Nanobody side chains at a charged loop surface of a PIN domain

The site on this bacterial PIN domain-containing protein consists mostly of loops, where arginines and glutamates lie among small nonpolar patches of proline and alanine. A binder must accommodate both kinds of charge and compensate the polar groups it removes from water. The binder here is a nanobody. All structures and changes in binding are computed, not measured.

Target sequence: MLTICDTHVLLFWAHEPARLSRRAAAALEQGRAQGQLAIADISLWELALLHERGRLSLPDDVPPALYLRRLLEALRLEVLPITAEIALLSRGPQFRHGDPADRLIGATALQGRRPLISADEKLHAIPELETIW

Starting nanobody: QVQLQESGGGLVQPGGSLRLSCAASGFTISDFTTYWVRQAPGEGREWVSVIKRDDGRIYYADSVKGRFTIARDNVKNTLYLLMDSLKSDDTAVYYCAAYQLNYATNTPTHHWGQGTQVTVSS

This is the structural model for those sequences.
């Protein structure tokens, strides 16, 4: 079953695995082994923003685009497009005061009826969105 | 047949308290994410509080945190909302709901009550 990861889960897995909960780490391991992990495409934009702001720890001499490709390959991530339906859903009242990326990631999981690995309590509170942490 | 039936609404003065009940029949409430939603006149539905099915975690909307308490009695198959320190802004129809997704068939099950009116006015 396809499981969606939020942006920070990727960074925790790659750089700070102790920050993953036991449930999140187990879900990542199982999903990676089965090729059943995905991200919303907005997560790529968020990673680029984190890099621009100096918050992405890259190995020396690795171009950012190559690092992102390697991250996708290492977790065997499928990249899911934001659709018109997802965009409209992200503006729904179930999403309260979240930033646009959190709304779009949550809406991708909600529209696809997929569980989401995330530490974000505002996403956990959405009744129809199953979350893993 | 499946049913959620709310009770306990009414008229109350500001600062007062109410306890809403939601009795489930035809299904086991603990197998579902169970939650309260409210709808004020002229507004959309706003979720209020939820108990998640998998680990029993409880969440509240910021507007009610510290004043409302959600609880579930699995023996009575009933969801509750204890509302304290009520304000005029809490005036709404309150609905209970139960949600479950069967991942094998990708089929959601969503049960709704008919609603109970809560009115907070002097």
């Amino acid at each position: 079953m396809l499981t969606i990861c939020d942006t920070h889960v990727l960074l925790f897995w790659a750089h700070e695995p102790a920050r993953l909960s036991r449930r999140a780490a187990a879900a990542l391991e199982q999903g990676r082994a089965q090729g059943q992990l995905a991200i919303a495409d907005i997560s790529l934009w968020e990673l680029a923003l984190l890099h621009e702001r100096g918050r992405l720890s890259l190995p020396d001499d690795v171009p950012p685009a190559l690092y992102l490709r390697r991250l996708l390959e290492a977790l065997r991530l499928e990249v899911l497009p934001i659709t018109a339906e997802i965009a409209l859903l992200s503006r729904g009242p179930q999403f309260r005061h979240g930033d646009p990326a959190d709304r779009l990631i949550g809406a991708t999981a909600l529209q696809g009826r997929r569980p989401l690995i995330s530490a974000d309590e505002k996403l956990h509170a959405i009744p129809e969105l199953e979350t893993i942490w | 047949q499946v049913q959620l039936q709310e009770s306990g609404g009414g008229l109350v003065q500001p600062g007062g308290s109410l306890r809403l009940s939601c009795a489930a029949s035809g299904f086991t409430i603990s197998d579902f994410t169970t939650y309260w939603v409210r709808q004020a006149p002229g507004e959309g539905r706003e979720w209020v509080s939820v108990i998640k099915r998998d680990d029993g975690r409880i969440y509240y909307a910021d507007s009610v945190k510290g004043r409302f308490t959600i609880a579930r009695d699995n023996v009575k198959n009933t969801l509750y909302l204890l509302m304290d320190s009520l304000k005029s802004d809490d005036t709404a129809v309150y609905y209970c709901a139960a949600y479950q997704l069967n991942y094998a068939t990708n089929t959601p099950t969503h049960h709704w009550g008919q609603g109970t009116q809560v009115t907070v006015s002097s």

Numbering is sequential along each chain and follows no antibody scheme. Each trial modifies the current lead, initially the starting nanobody, and is compared with it.

Trial 1. The binder's CDR3 takes L to V at position 101 and Y to R at position 103. L101 rests against target R113, and Y103 against target M1, P115 and E130. Carrying both replacements, the binder is predicted to attach about as firmly, and the current lead stays. V101 still meets R113, while R103 keeps P115 and forms a salt bridge with E130, perhaps offsetting the lost ring.

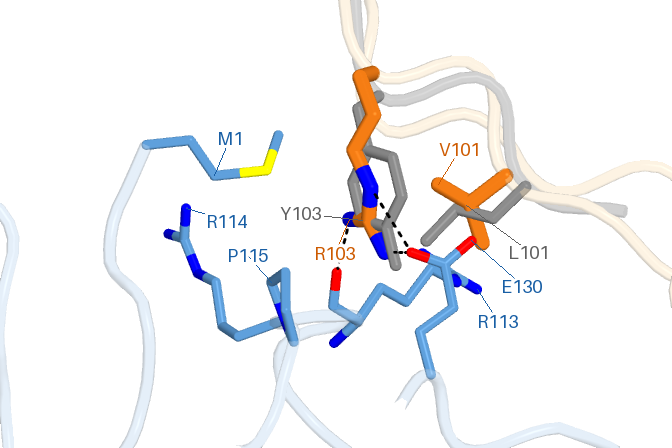
Y to R at position 103 and L to V at position 101 (old gray, new orange), with target M1, R113, R114, P115 and E130 (blue). These views use one predicted model apiece and draw its polar contacts as dashes; a bond that most other predictions lack is treated as absent in the text.

Trial 2. Y to S at position 59, in CDR2, accompanies Y to F at position 103. Y59 lies against target H124 and A125 and hydrogen-bonds to H124; Y103 covers target M1, P115 and E130. In the prediction, the pair appears to compromise binding severely. No reliable pose emerges, and the two effects cannot be separated.

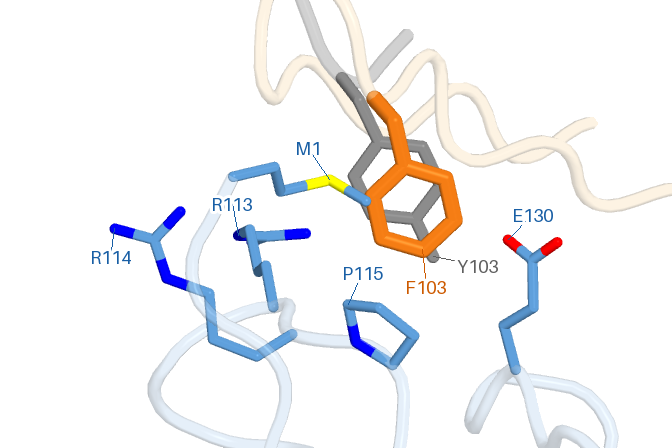
Y to F at position 103, overlaid on the earlier pose, near target M1, P115 and E130.

Trial 3. CDR3 takes Y to V at position 99 and L to G at position 101, where the old residues touch target E128 and R113 respectively. Checked in silico, this looks like a major downgrade. The complex cannot be modelled with confidence; shortening both side chains plausibly removes too much packing surface.

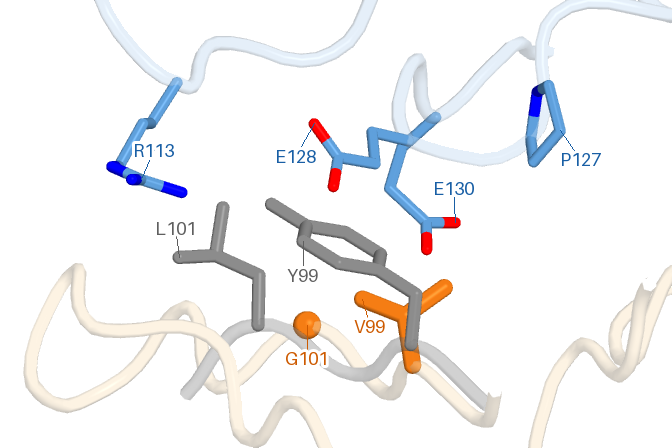
Y to V at position 99 and L to G at position 101, near target R113 and E128.

Trial 4. Y to Q at position 59 alone replaces the ring lying on target H124 and A125. The variant behaves in the model as a badly compromised binder, with no dependable pose. Glutamine can still hydrogen-bond, so the aromatic face is probably what matters.

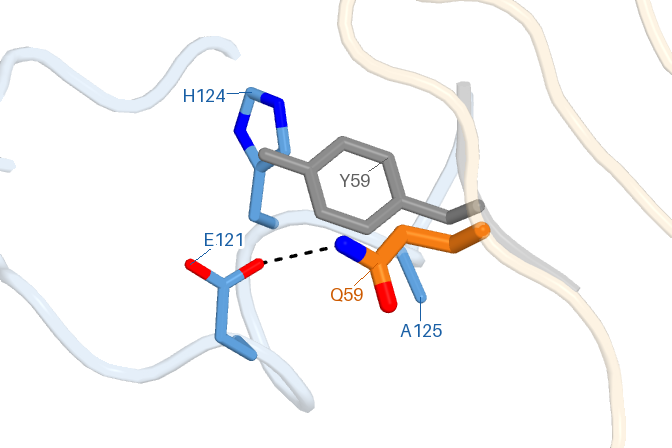
Y to Q at position 59, near target E121, H124 and A125.

Trial 5. T to F at position 33, in CDR1, joins Y to V at position 103. T33 touches target P127, and Y103 the patch around target P115. As a variant of the current lead, this is predicted to be a far weaker binder. Its placement is uncertain; crowding at P127, lost packing at P115, or both could be responsible.

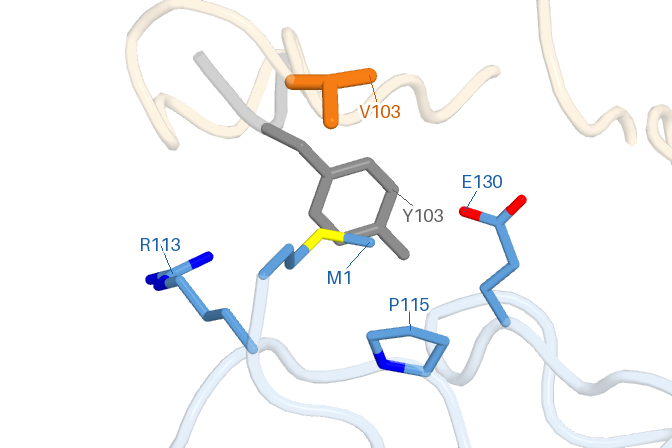
Y to V at position 103, overlaid on the earlier pose, near target M1, P115 and E130.

Trial 6. Y to W at position 103 enlarges the ring that meets target M1, P115 and E130. With it, the binder's predicted hold loosens. No trustworthy contacts are available, but the broad indole may fit this patch less readily than tyrosine or a flexible arginine.

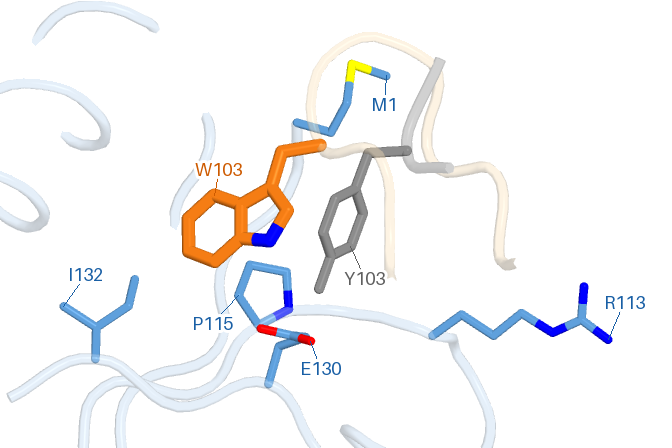
Y to W at position 103, near target M1, P115 and E130.

Trial 7. H to R at position 110 alters a CDR3 residue resting against target E128. Carrying it, the binder is expected to attach more firmly, and it becomes the current lead. R110 forms a salt bridge with E128, and binder Y35 gains packing and a hydrogen bond there, although binder V50 loses target A125. Arginine's reach and dependable positive charge likely suit the carboxylate better than a mostly neutral histidine.

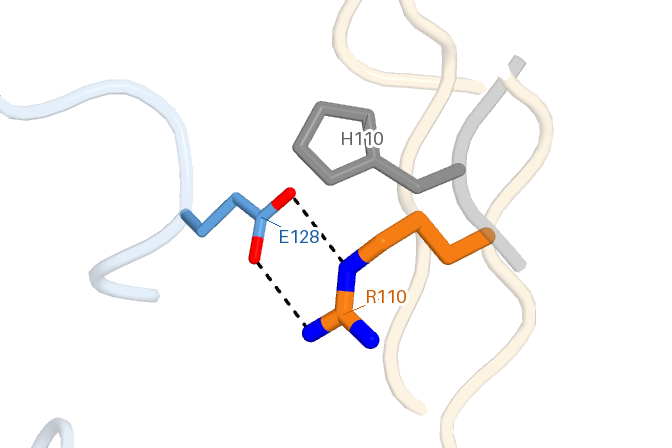
H to R at position 110, beside target E128.

Trial 8. P to W at position 108 changes a CDR3 contact with target R113. By computation, it appears to boost binding, and it joins R110 in the current lead. W108 also lies against R113, binder Y99 now touches and hydrogen-bonds to that arginine, and binder N106 hydrogen-bonds to target R114. An aromatic face suits a guanidinium group, though removing proline may also let the loop settle differently.

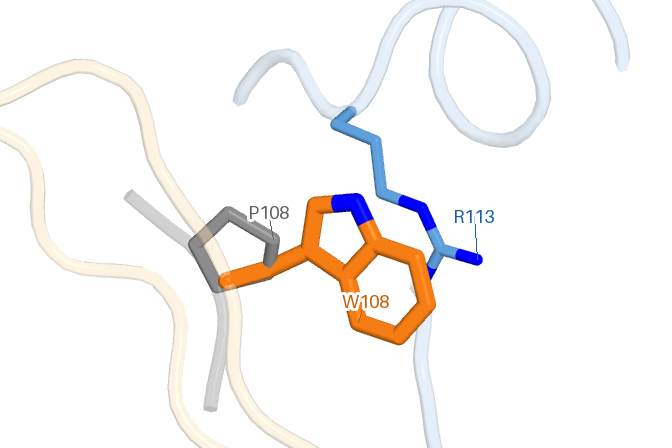
P to W at position 108, beside target R113.

Trial 9. CDR2 takes R to Q at position 53 and R to Q at position 57. R53 forms a salt bridge with target E130; R57 forms one with target E121 and hydrogen-bonds to target H124. In silico this looks like a wash, and neither is kept. Q53 only grazes E130, Q57 has no lasting contact, and binder L101 and Y103 lose some of their interactions. The bridges may contribute little overall, since pairing charges costs them hydration.

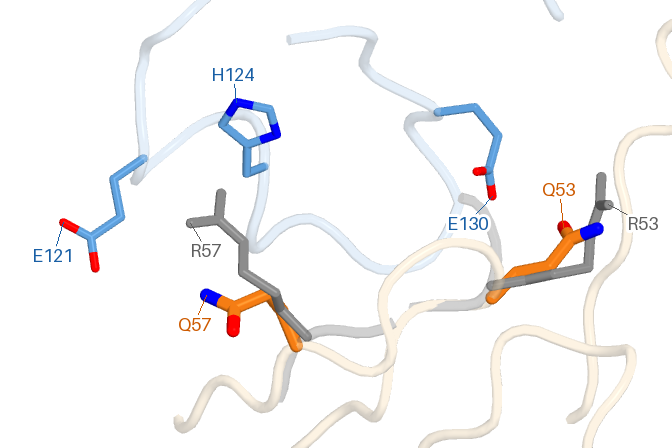
R to Q at positions 53 and 57, near target E121, H124 and E130.

Trial 10. Y to K at position 99 replaces a tyrosine that touches target R113 and E128 and hydrogen-bonds to R113. The modelled variant behaves as a severely compromised binder and finds no convincing pose. Lysine could in principle pair with E128, but losing the ring and placing a cation near R113 probably cost more.

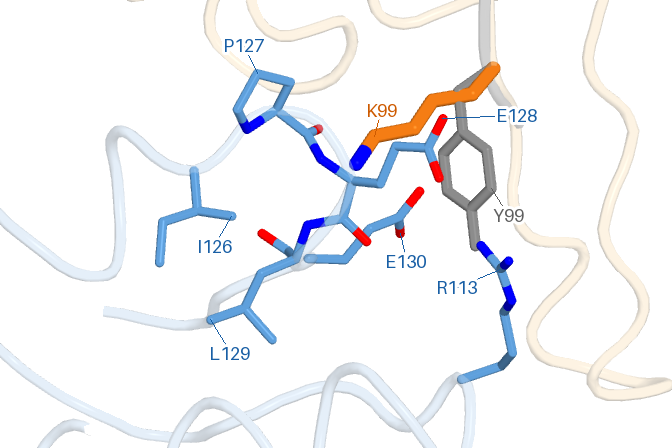
Y to K at position 99, overlaid on the earlier pose, near target R113 and E128.

Trial 11. L to Y at position 101 changes a side chain now nestled among target M1, R113 and E130. This variant is predicted to be a much weaker binder than the current lead. Its pose is unresolved, but since valine was tolerated in trial 1, the space may suit a modest aliphatic group and exclude a ring.

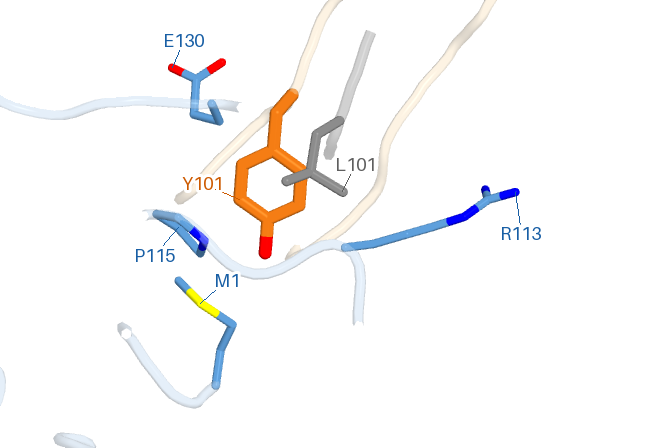
L to Y at position 101, near target M1, R113, P115 and E130.

Trial 12. K to R at position 52, in CDR2, accompanies Y to F at position 99. K52 hydrogen-bonds to the target backbone at H124, I126 and L129 and touches P127; Y99 meets target R113 and E128. With both replacements, the computed hold loosens greatly, leaving no reliable pose. Arginine may fit the backbone carbonyls poorly, and phenylalanine lacks a hydroxyl to offer R113, but neither effect is isolated.

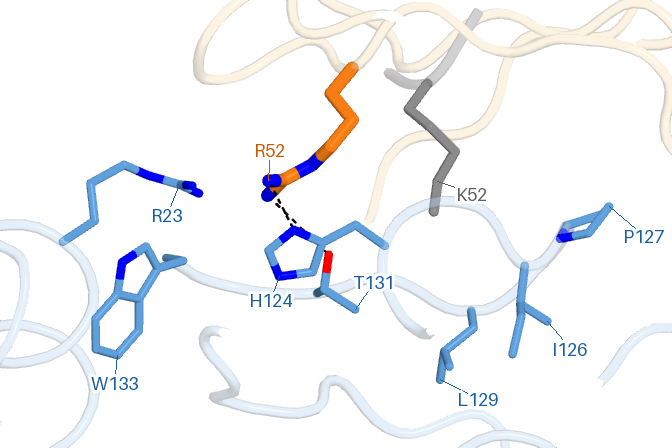
K to R at position 52, near target H124, I126, P127 and L129.

Trial 13. CDR2 takes D to E at position 54 and R to N at position 57. D54 hydrogen-bonds to the backbone and side chain of target T131, while R57 engages target E121 and H124. Carrying the pair, the binder is predicted to attach more firmly, and both enter the current lead. E54 keeps the T131 bonds and adds packing against target E130, despite their like charges; N57 has no persistent contact. Glutamate's extra reach may help, but the contacts do not clearly explain the gain, and neither replacement can be credited alone.

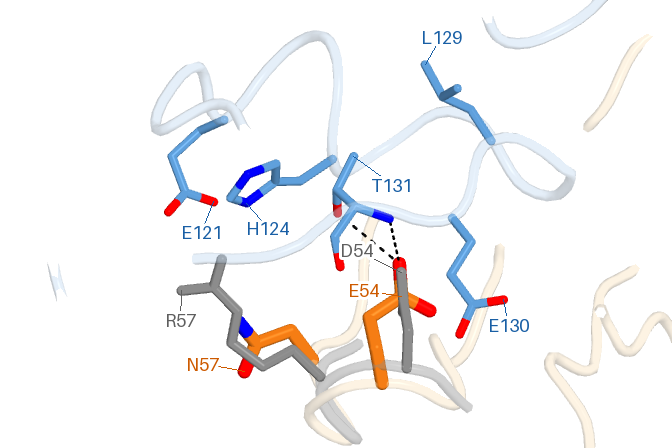
D to E at position 54 and R to N at position 57, near target E121, H124, E130 and T131.

Trial 14. W to Y at position 108 comes with R to F at position 110. W108 lies on target R113, and R110, also near that arginine, pairs with target E128. In the prediction, the combination appears to compromise binding severely. The pose shifts: Y108 meets target L89 and L110, F110 meets target P93 and Q94, and binder Y35 loses E128, which now pairs with binder R53. Losing the R110 salt bridge may unseat the loop.

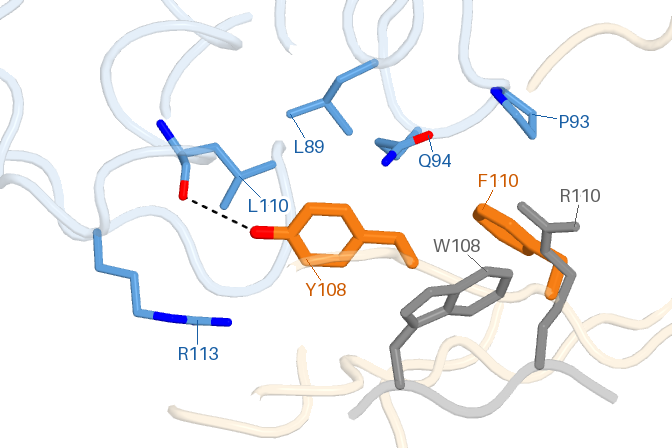
W to Y at position 108 and R to F at position 110, with the old binder overlaid on the new pose, near target L89, P93, Q94, L110 and R113.

Trial 15. W to Y at position 108 alone changes the ring against target R113. Checked in silico, it looks like an even exchange, and tryptophan stays. Y108 keeps the contact, suggesting that either ring serves and that the loss in trial 14 depends on the replacement at position 110.

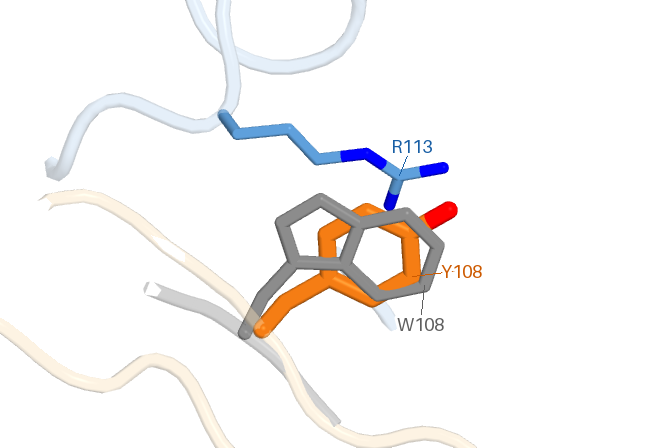
W to Y at position 108, beside target R113.

Trial 16. K to Y at position 52 replaces the amine bonded to the target backbone at H124, I126 and L129. In the model, the variant behaves as a greatly compromised binder with no credible pose. A bulky phenol presumably cannot reproduce the bonds that a compact ammonium group donates in several directions.

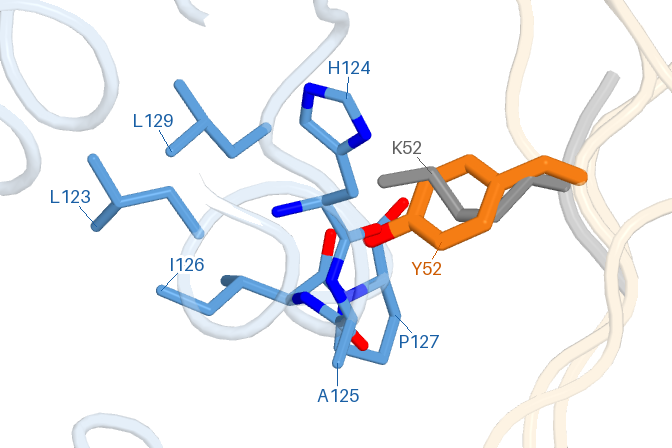
K to Y at position 52, overlaid on the earlier pose, near target H124, I126 and L129.

The best design overall comes from trial 13. It carries D to E at position 54, R to N at position 57, P to W at position 108 and H to R at position 110. It is predicted to bind far better than the start, with a confidently modelled interface.

Final nanobody: QVQLQESGGGLVQPGGSLRLSCAASGFTISDFTTYWVRQAPGEGREWVSVIKREDGNIYYADSVKGRFTIARDNVKNTLYLLMDSLKSDDTAVYYCAAYQLNYATNTWTRHWGQGTQVTVSS

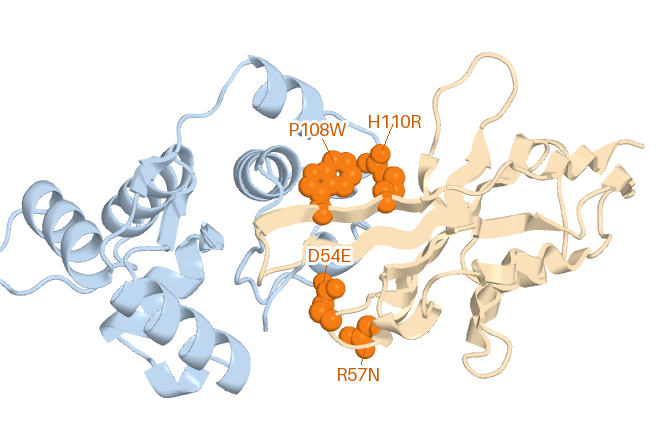
The final complex, with the target pale blue, the binder pale orange and side chains that differ from the start as orange spheres.

Against this target, the predictions favor a binder with lysine at position 52 for the exposed backbone, tyrosine at 59 over target H124 and A125, and tyrosine at 99 against target R113 and E128. They favor arginine at 110, which joins binder Y35 at E128, and tryptophan or tyrosine at 108 against R113. A modest aliphatic residue suits binder position 101 and tyrosine suits 103, with arginine tolerated there alongside V101. Binder E54 and N57 are favored as a pair, while the salt bridges from positions 53 and 57 appear dispensable. The predictions argue against removing the rings at 59 or 99, placing tyrosine at 52 or 101 or tryptophan at 103, and giving up the positive charge at 110.